# Substitutions in a nanobody against a DUF4262 protein

The target, a DUF4262 domain-containing protein from Micrococcaceae: MCNGITREQINAKTNRHIQEYGRSIVYVEADATSGSYGYTVGLSKVGHPEFLVRGMGPEDTMQMLNGFSESVLSRGEKFGQGHTANWKDGSLLFFSTVSGRLHLLIPAAYSRYAQRTRLLEISFVGEDVPYSVLAARKN

The starting binder, a nanobody (VHH): QLQLVESGGGLVQAGGSLRLSCTASGSVYSMGWFRQGPGKEREFVAYINWDTGRKYYADSVKGRFTISRDNAKNTLYLQMNSLKSEDTAVYYCAAHEYPVFGRQVWGKGTRVTVSS

Here is the predicted structure of the unmutated complex.
């Protein structure tokens, strides 16, 4: 994706997704120093924090972030620190406010919304669920 | 709008027991307990999926606390045994009306104080 696509092309795609769907989803691959994660870009426009989830494969990340984005955008739900929800398999999820260094963690959202940007991380409650366990279900 | 009413909080000596109750005014998909101690963030305690009966416990309470339900009374319980001073907190009932992607509803809380 990187070598054939300019920053302007990526931004245009993100802008089209926000215009068409009310949000875009960015997936960040794992590297030597950090695990993979995904986040939303666009919920800030309606006054809601962006969502982030760590350690899931691209498909589950998209499904989770799209599902919660639709709850916000289509049903008017509002999520905040200390809220919970259920994943499709009945697992319990928890929402935590993330502060500090948002320009590094979610740059696509921060570049658009700056000081208005807030972030909620979605995590599984009471479990340390490694990415490999979630990915194995797909194989 | 779904309403949650907690009861059963109070003052108890360390090593003692207490039972919390939470009655929901309508249908719920899942219910649970959270707590907030002095100067701390609200933390997960225990949760039950109403449909499947699957239960979850925080590591700090496993073996000491038991979550249960009474479907006929639409009531959630938390049996707290072997209480410690660190269990002192306001305990909040929480519930979800919808199975996936819905927000939770909170009760007003009930205070538990564990004296040494």
């Amino acid at each position: 994706m990187c070598n054939g696509i300019t920053r302007e092309q990526i931004n245009a795609k993100t802008n089209r997704h926000i215009q068409e769907y009310g949000r875009s989803i960015v997936y960040v691959e794992a590297d030597a120093t950090s695990g993979s994660y995904g986040y939303t870009v666009g919920l800030s426009k309606v006054g809601h924090p962006e969502f982030l989830v760590r350690g899931m494969g691209p498909e589950d990340t998209m499904q989770m972030l799209n599902g919660f984005s639709e709850s916000v955008l289509s049903r008017g739900e509002k999520f905040g620190q200390g809220h919970t929800a259920n994943w499709k398999d009945g697992s319990l999820l928890f929402f935590s406010t993330v502060s500090g260094r948002l320009h590094l963690l979610i740059p696509a959202a921060y570049s658009r919304y700056a000081q208005r940007t807030r972030l909620l991380e979605i995590s599984f409650v009471g479990e340390d669920v490694p990415y490999s366990v979630l990915a194995a279900r797909k194989n | 709008q779904l309403q949650l009413v907690e009861s059963g909080g109070g003052l108890v000596q360390a090593g003692g027991s207490l039972r919390l109750s939470c009655t929901a005014s309508g249908s719920v998909y899942s219910m649970g307990w959270f707590r907030q101690g002095p100067g701390k963030e609200r933390e997960f305690v225990a949760y039950i999926n109403w449909d499947t009966g699957r239960k979850y416990y925080a590591d700090s309470v496993k073996g000491r606390f038991t979550i249960s339900r009474d479907n006929a009374k639409n009531t959630l319980y938390l049996q707290m045994n072997s209480l410690k001073s660190e269990d002192t907190a306001v305990y909040y009932c929480a519930a979800h009306e919808y199975p996936v992607f819905g927000r939770q509803v909170w009760g007003k809380g009930t205070r538990v104080t564990v004296s040494s």

The target site spans helical residues such as Met64, Phe68 and Arg75, strand residues such as Thr84, Trp87 and Leu92, and loops carrying Glu77, Lys88 and Glu127. Numbering runs sequentially along each chain, without an antibody scheme.

All structures and outcomes here come from comparing computed models, not from measurement. Each variant is built on the best design so far, called the template. The starting nanobody has no reliable placement on the target, so its contacts are unknown.

## 1. F101M/G102V

Binder Phe101 becomes a flexible methionine and Gly102 a branched valine. Against the template, this is predicted to leave a poorer binder. The variant cannot be placed either, so no contacts explain the loss.

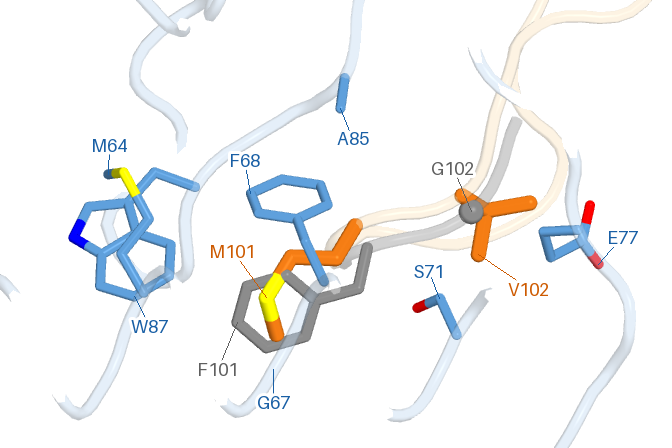
F101M/G102V, with old side chains gray, new ones orange and target residues, including Met64, Phe68 and Trp87, blue. Dashes in these pictures mark polar contacts in a single prediction; the text goes by what most predictions agree on, which may be fewer bonds.

## 2. S30I/F101V

Binder Ser30 and Phe101 both take branched aliphatic side chains. The variant loses on predicted affinity, and its position remains uncertain.

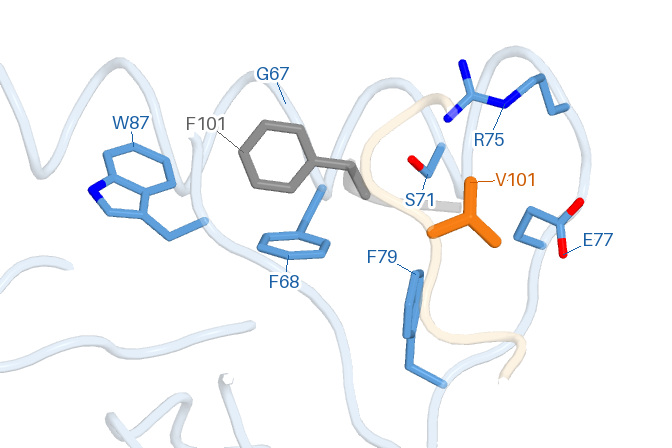
F101V with target Phe68, Phe79 and Trp87.

## 3. Y56E/F101I

Two binder aromatics, Tyr56 and Phe101, become glutamate and isoleucine. This nanobody is modelled to bind more loosely, again without a dependable interface to inspect.

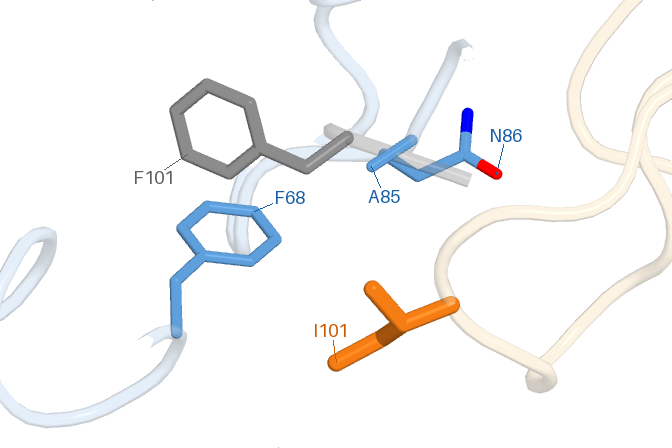
F101I with target Phe68, Ala85 and Asn86, the old binder laid onto the new pose.

## 4. R103E/Q104D

Acidic residues replace binder Arg103 and Gln104. The result is expected to bind less avidly than the template. Its placement is too doubtful to suggest why.

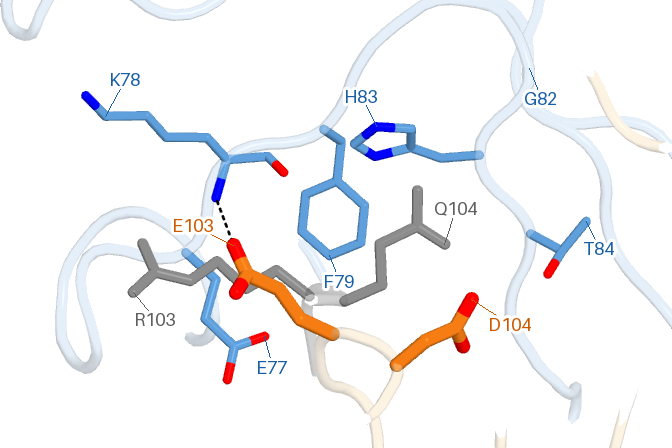
R103E/Q104D with target Glu77, Lys78 and Thr84.

## 5. R54F/F101Y

Binder Arg54 becomes phenylalanine, while Phe101 gains a hydroxyl. The pair is predicted to make a poorer binder, still without a settled pose. The starting design remains the template.

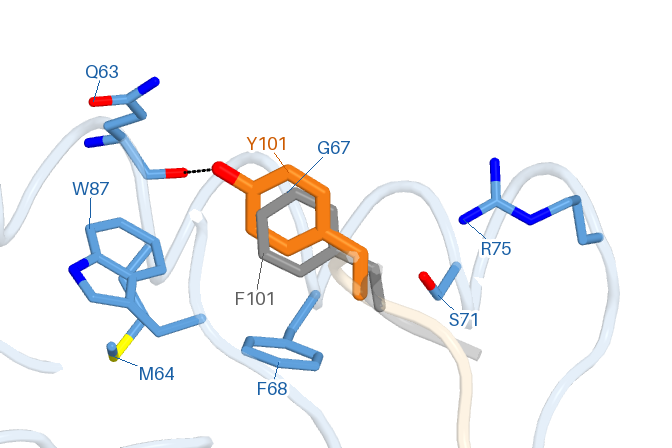
F101Y with target Met64, Phe68 and Trp87.

## 6. G102S/R103E

Binder Gly102 becomes serine, and Arg103 becomes the oppositely charged glutamate. The variant wins on predicted affinity and becomes the template.

A credible pose now appears. Binder Ser102 grazes the surface around target Ser71 and Phe79. Binder Glu103 rests against target Glu77 and Phe79, with hydrogen bonds from its own backbone to target Glu77 and to the backbone of target Lys78. Serine may steady the loop, but neither substitution can be credited alone, and the neighboring glutamates argue against simple charge pairing.

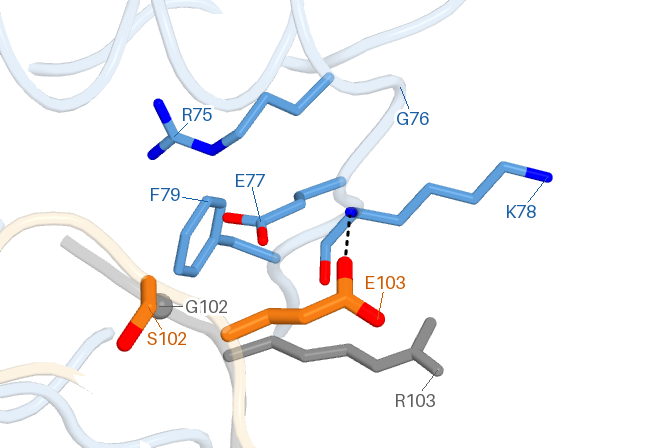
G102S/R103E with target Arg75, Glu77 and Phe79.

## 7. V100D/E103R

Binder Val100, which brushes target Asn86, Trp87 and Lys88, becomes aspartate, and binder Glu103, beside target Glu77, reverts to arginine. The variant is modelled to bind far more loosely, and the pose becomes unreliable. Burying a carboxylate beside tryptophan may be costly, though the two effects are not separated.

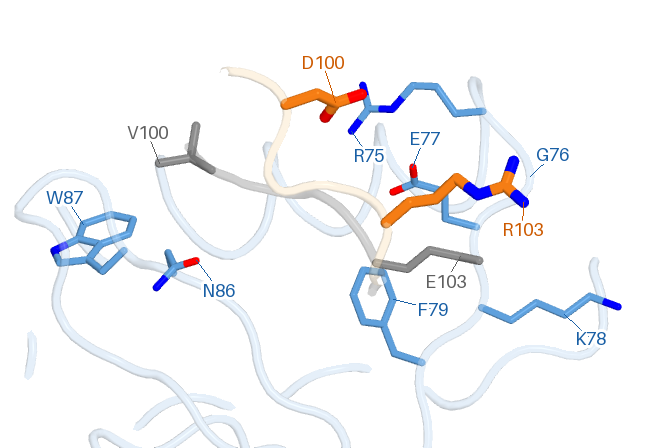
V100D/E103R laid onto the template's pose, with target Glu77, Asn86 and Trp87.

## 8. R54V/H96S

Binder Arg54 hydrogen-bonds to the backbone of target Asp89 and touches Glu127; binder His96 does likewise with target Thr84 and lies against it and Ala85. With valine and serine in their places, the nanobody is expected to bind less avidly. Its placement becomes uncertain, perhaps because the shorter side chains cannot reach those backbone partners.

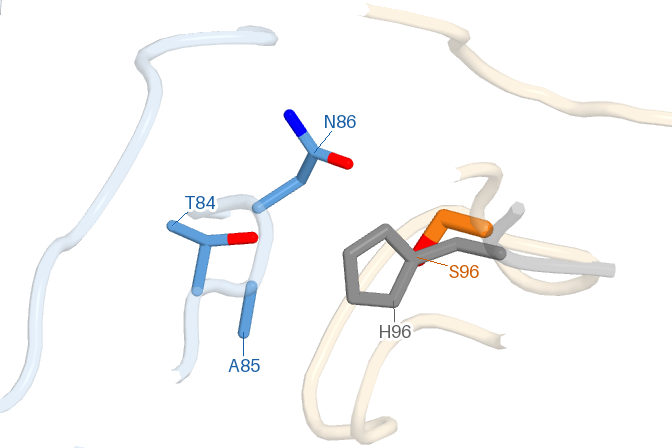
H96S with target Thr84, Ala85 and Asn86.

## 9. Y29F/Q104G

Binder Tyr29, resting on target Asn86, loses its hydroxyl, and binder Gln104, hydrogen-bonded to target Thr84, loses its side chain. The prediction is a poorer binder with no clear pose. Glycine cannot supply glutamine's side-chain bonds, which may contribute.

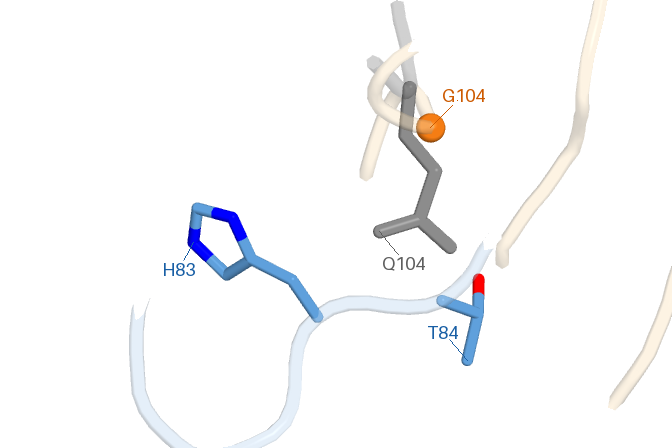
Q104G with target His83 and Thr84.

## 10. Y56R/F101L

Binder Tyr56 lies against target Leu92, Val125, Gly126 and Glu127, while binder Phe101 nestles among target Met64, Gly67, Phe68 and Trp87. With arginine and leucine replacing them, the variant loses heavily on predicted affinity. It no longer docks convincingly, plausibly because two largely nonpolar patches lose their aromatic partners at once.

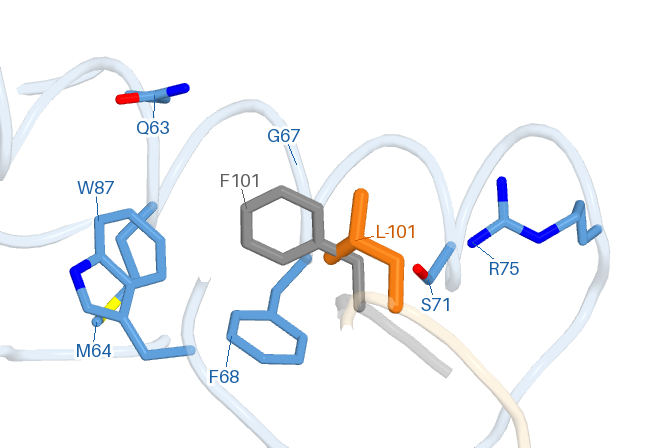
F101L with target Met64, Phe68 and Trp87.

## 11. F101M/S102Y

Methionine replaces binder Phe101 in its hydrophobic patch, and tyrosine replaces binder Ser102, which skims target Ser71 and Phe79. This nanobody is modelled to bind far more loosely and has no trustworthy pose. Lost ring packing, crowding by tyrosine, or both could be responsible.

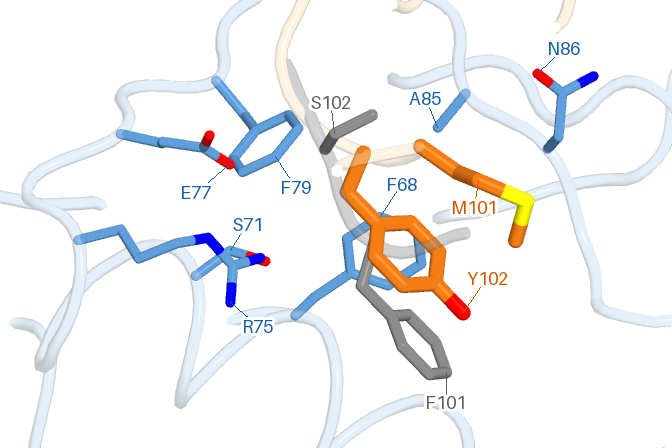
F101M/S102Y laid onto the template's pose, with target Phe68, Ser71 and Phe79.

## 12. F101K/E103N

Binder Phe101, against target Phe68 and Trp87, becomes lysine, and binder Glu103, against target Glu77, becomes asparagine. The variant is expected to bind far less avidly and cannot be placed reliably. A charge probably suits the hydrophobic patch badly, although asparagine may share the blame.

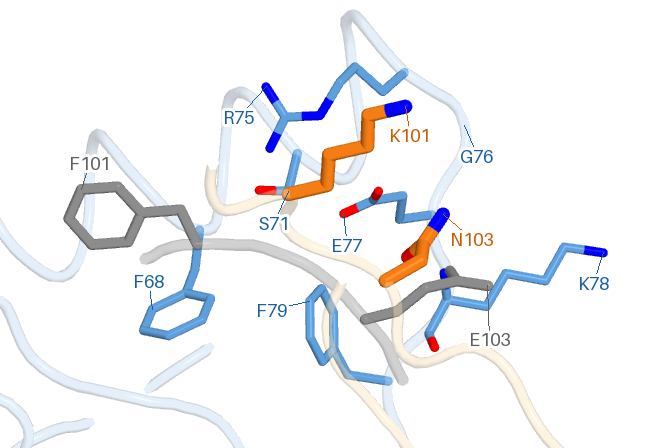
F101K/E103N laid onto the template's pose, with target Phe68, Arg75 and Glu77.

## 13. P99Q/E103R

Binder Pro99, in light contact with target Asn86, becomes glutamine, and binder Glu103, by target Glu77 and Phe79, becomes arginine. Binding is predicted to be about unchanged, so the template stays.

Binder Gln99 makes no lasting contact, Arg103 keeps the backbone-mediated bonds, and His96 gains a hydrogen bond to target Thr84. Those backbone bonds may matter more than the charge at binder position 103, which casts suspicion on V100D in variant 7.

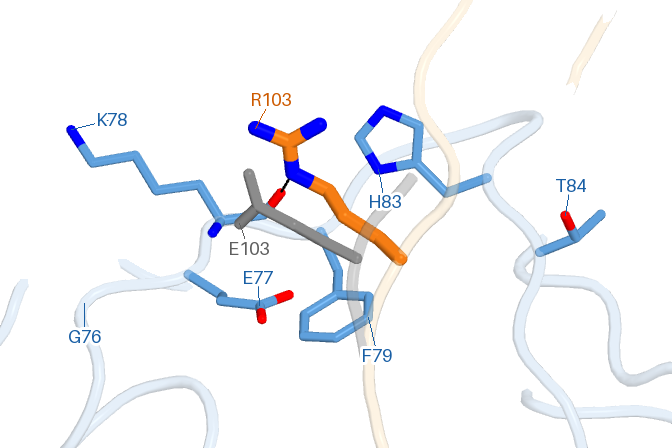
E103R with target Glu77, Lys78 and Phe79.

## 14. E97R/V100L

Binder Glu97, which has no stable target contact, becomes arginine, and Val100, just reaching target Trp87 and Lys88, becomes leucine. The variant wins on predicted affinity and is the new template.

Binder Leu100 now packs against those two residues, and binder Tyr98 gains hydrogen bonds to target Arg75 and Glu77. Leucine's longer reach is a plausible cause, but binder Arg97, still out of steady contact, could act indirectly.

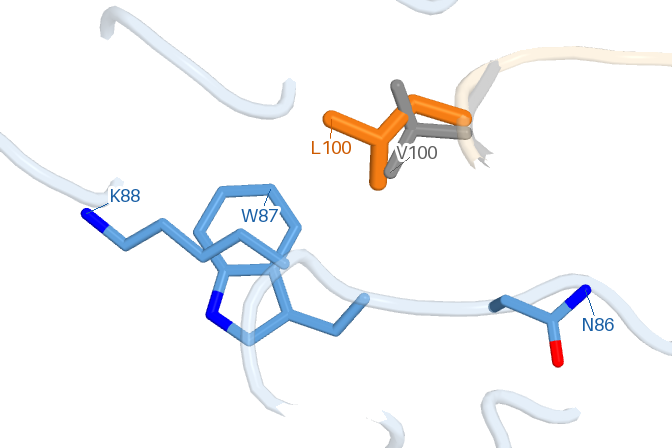
V100L with target Asn86, Trp87 and Lys88.

## 15. Y47F/E103Y

Binder Tyr47, against target Leu92, becomes phenylalanine, and binder Glu103, bonded to target Glu77 and Lys78, becomes tyrosine. The variant is modelled to bind more loosely.

Binder Phe47 keeps its contact. Binder Tyr103 leans on target Glu77 and Phe79, but the hydrogen bonds at this position disappear, as do those of binder Tyr98. The bulky ring may shift the loop.

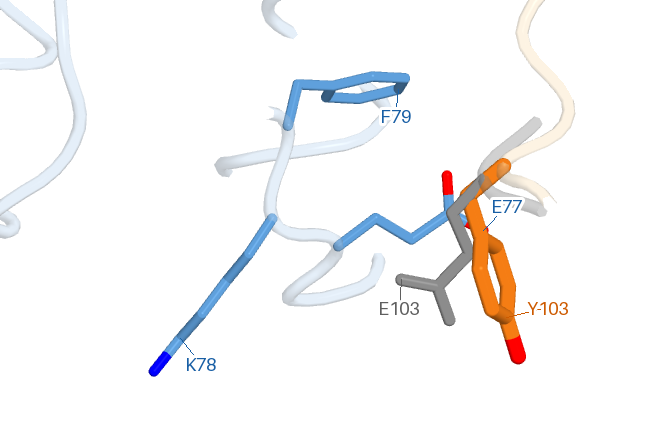
E103Y with target Glu77, Lys78 and Phe79.

## 16. W50F/T52N

Binder Trp50 and Thr52, neither in steady contact with the target, become phenylalanine and asparagine. This nanobody is expected to bind far more avidly and becomes the template.

Binder Phe50 still has no consistent partner, and Asn52 only grazes target Gly90. These contacts do not explain so large a gain.

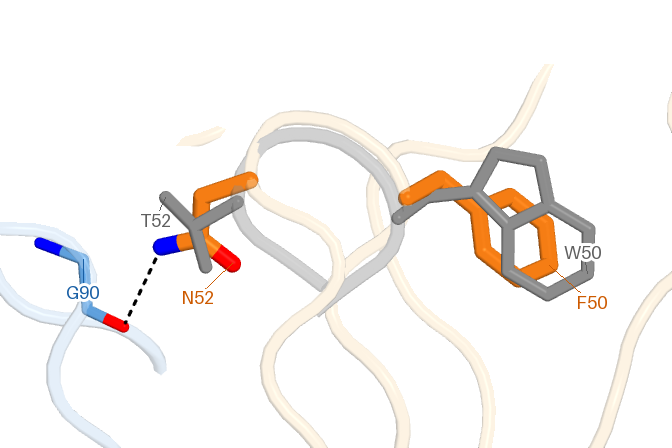
W50F/T52N with target Gly90.

## What the target wants

Variant 16 is the best design overall, carrying W50F/T52N/E97R/V100L/G102S/R103E. It has a confidently modelled interface and far better predicted binding than the start.

Its sequence: QLQLVESGGGLVQAGGSLRLSCTASGSVYSMGWFRQGPGKEREFVAYINFDNGRKYYADSVKGRFTISRDNAKNTLYLQMNSLKSEDTAVYYCAAHRYPLFSEQVWGKGTRVTVSS

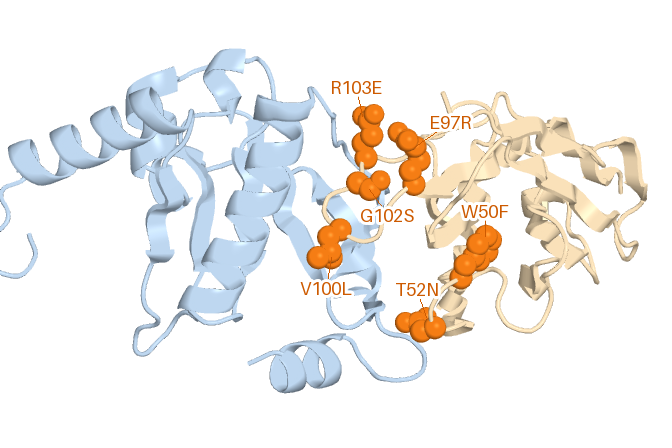
The final complex, with the target pale blue, the binder pale orange and side chains that differ from the start as orange spheres.

The predictions favor phenylalanine at binder position 101, its ring among target Met64, Phe68 and Trp87 and its backbone bonded to target Ser71 and Arg75. Every variant replacing it fares worse, though always alongside a second substitution. They also favor hydrophobic packing from binder Leu100 on target Trp87 and Lys88, and from binder Phe44, Tyr47 and Tyr56 around target Leu92.

Polar contacts complete the modelled interface. Binder His96 and Gln104 bond to target Thr84, binder Tyr98 bonds to target Arg75 and Glu77, and binder Arg54 forms a salt bridge with target Glu127. In the binder, a small serine appears to suit position 102, while 103 seems to accept either charge if the backbone-mediated bonds survive. Phe50 and Asn52 are favored as a pair, for reasons that remain unclear.

Judging from paired substitutions, the predictions discourage aspartate at binder position 100, any tested replacement at 101, bulky rings at 102 or 103, and shortening the hydrogen-bonding side chains at 54, 96 and 104.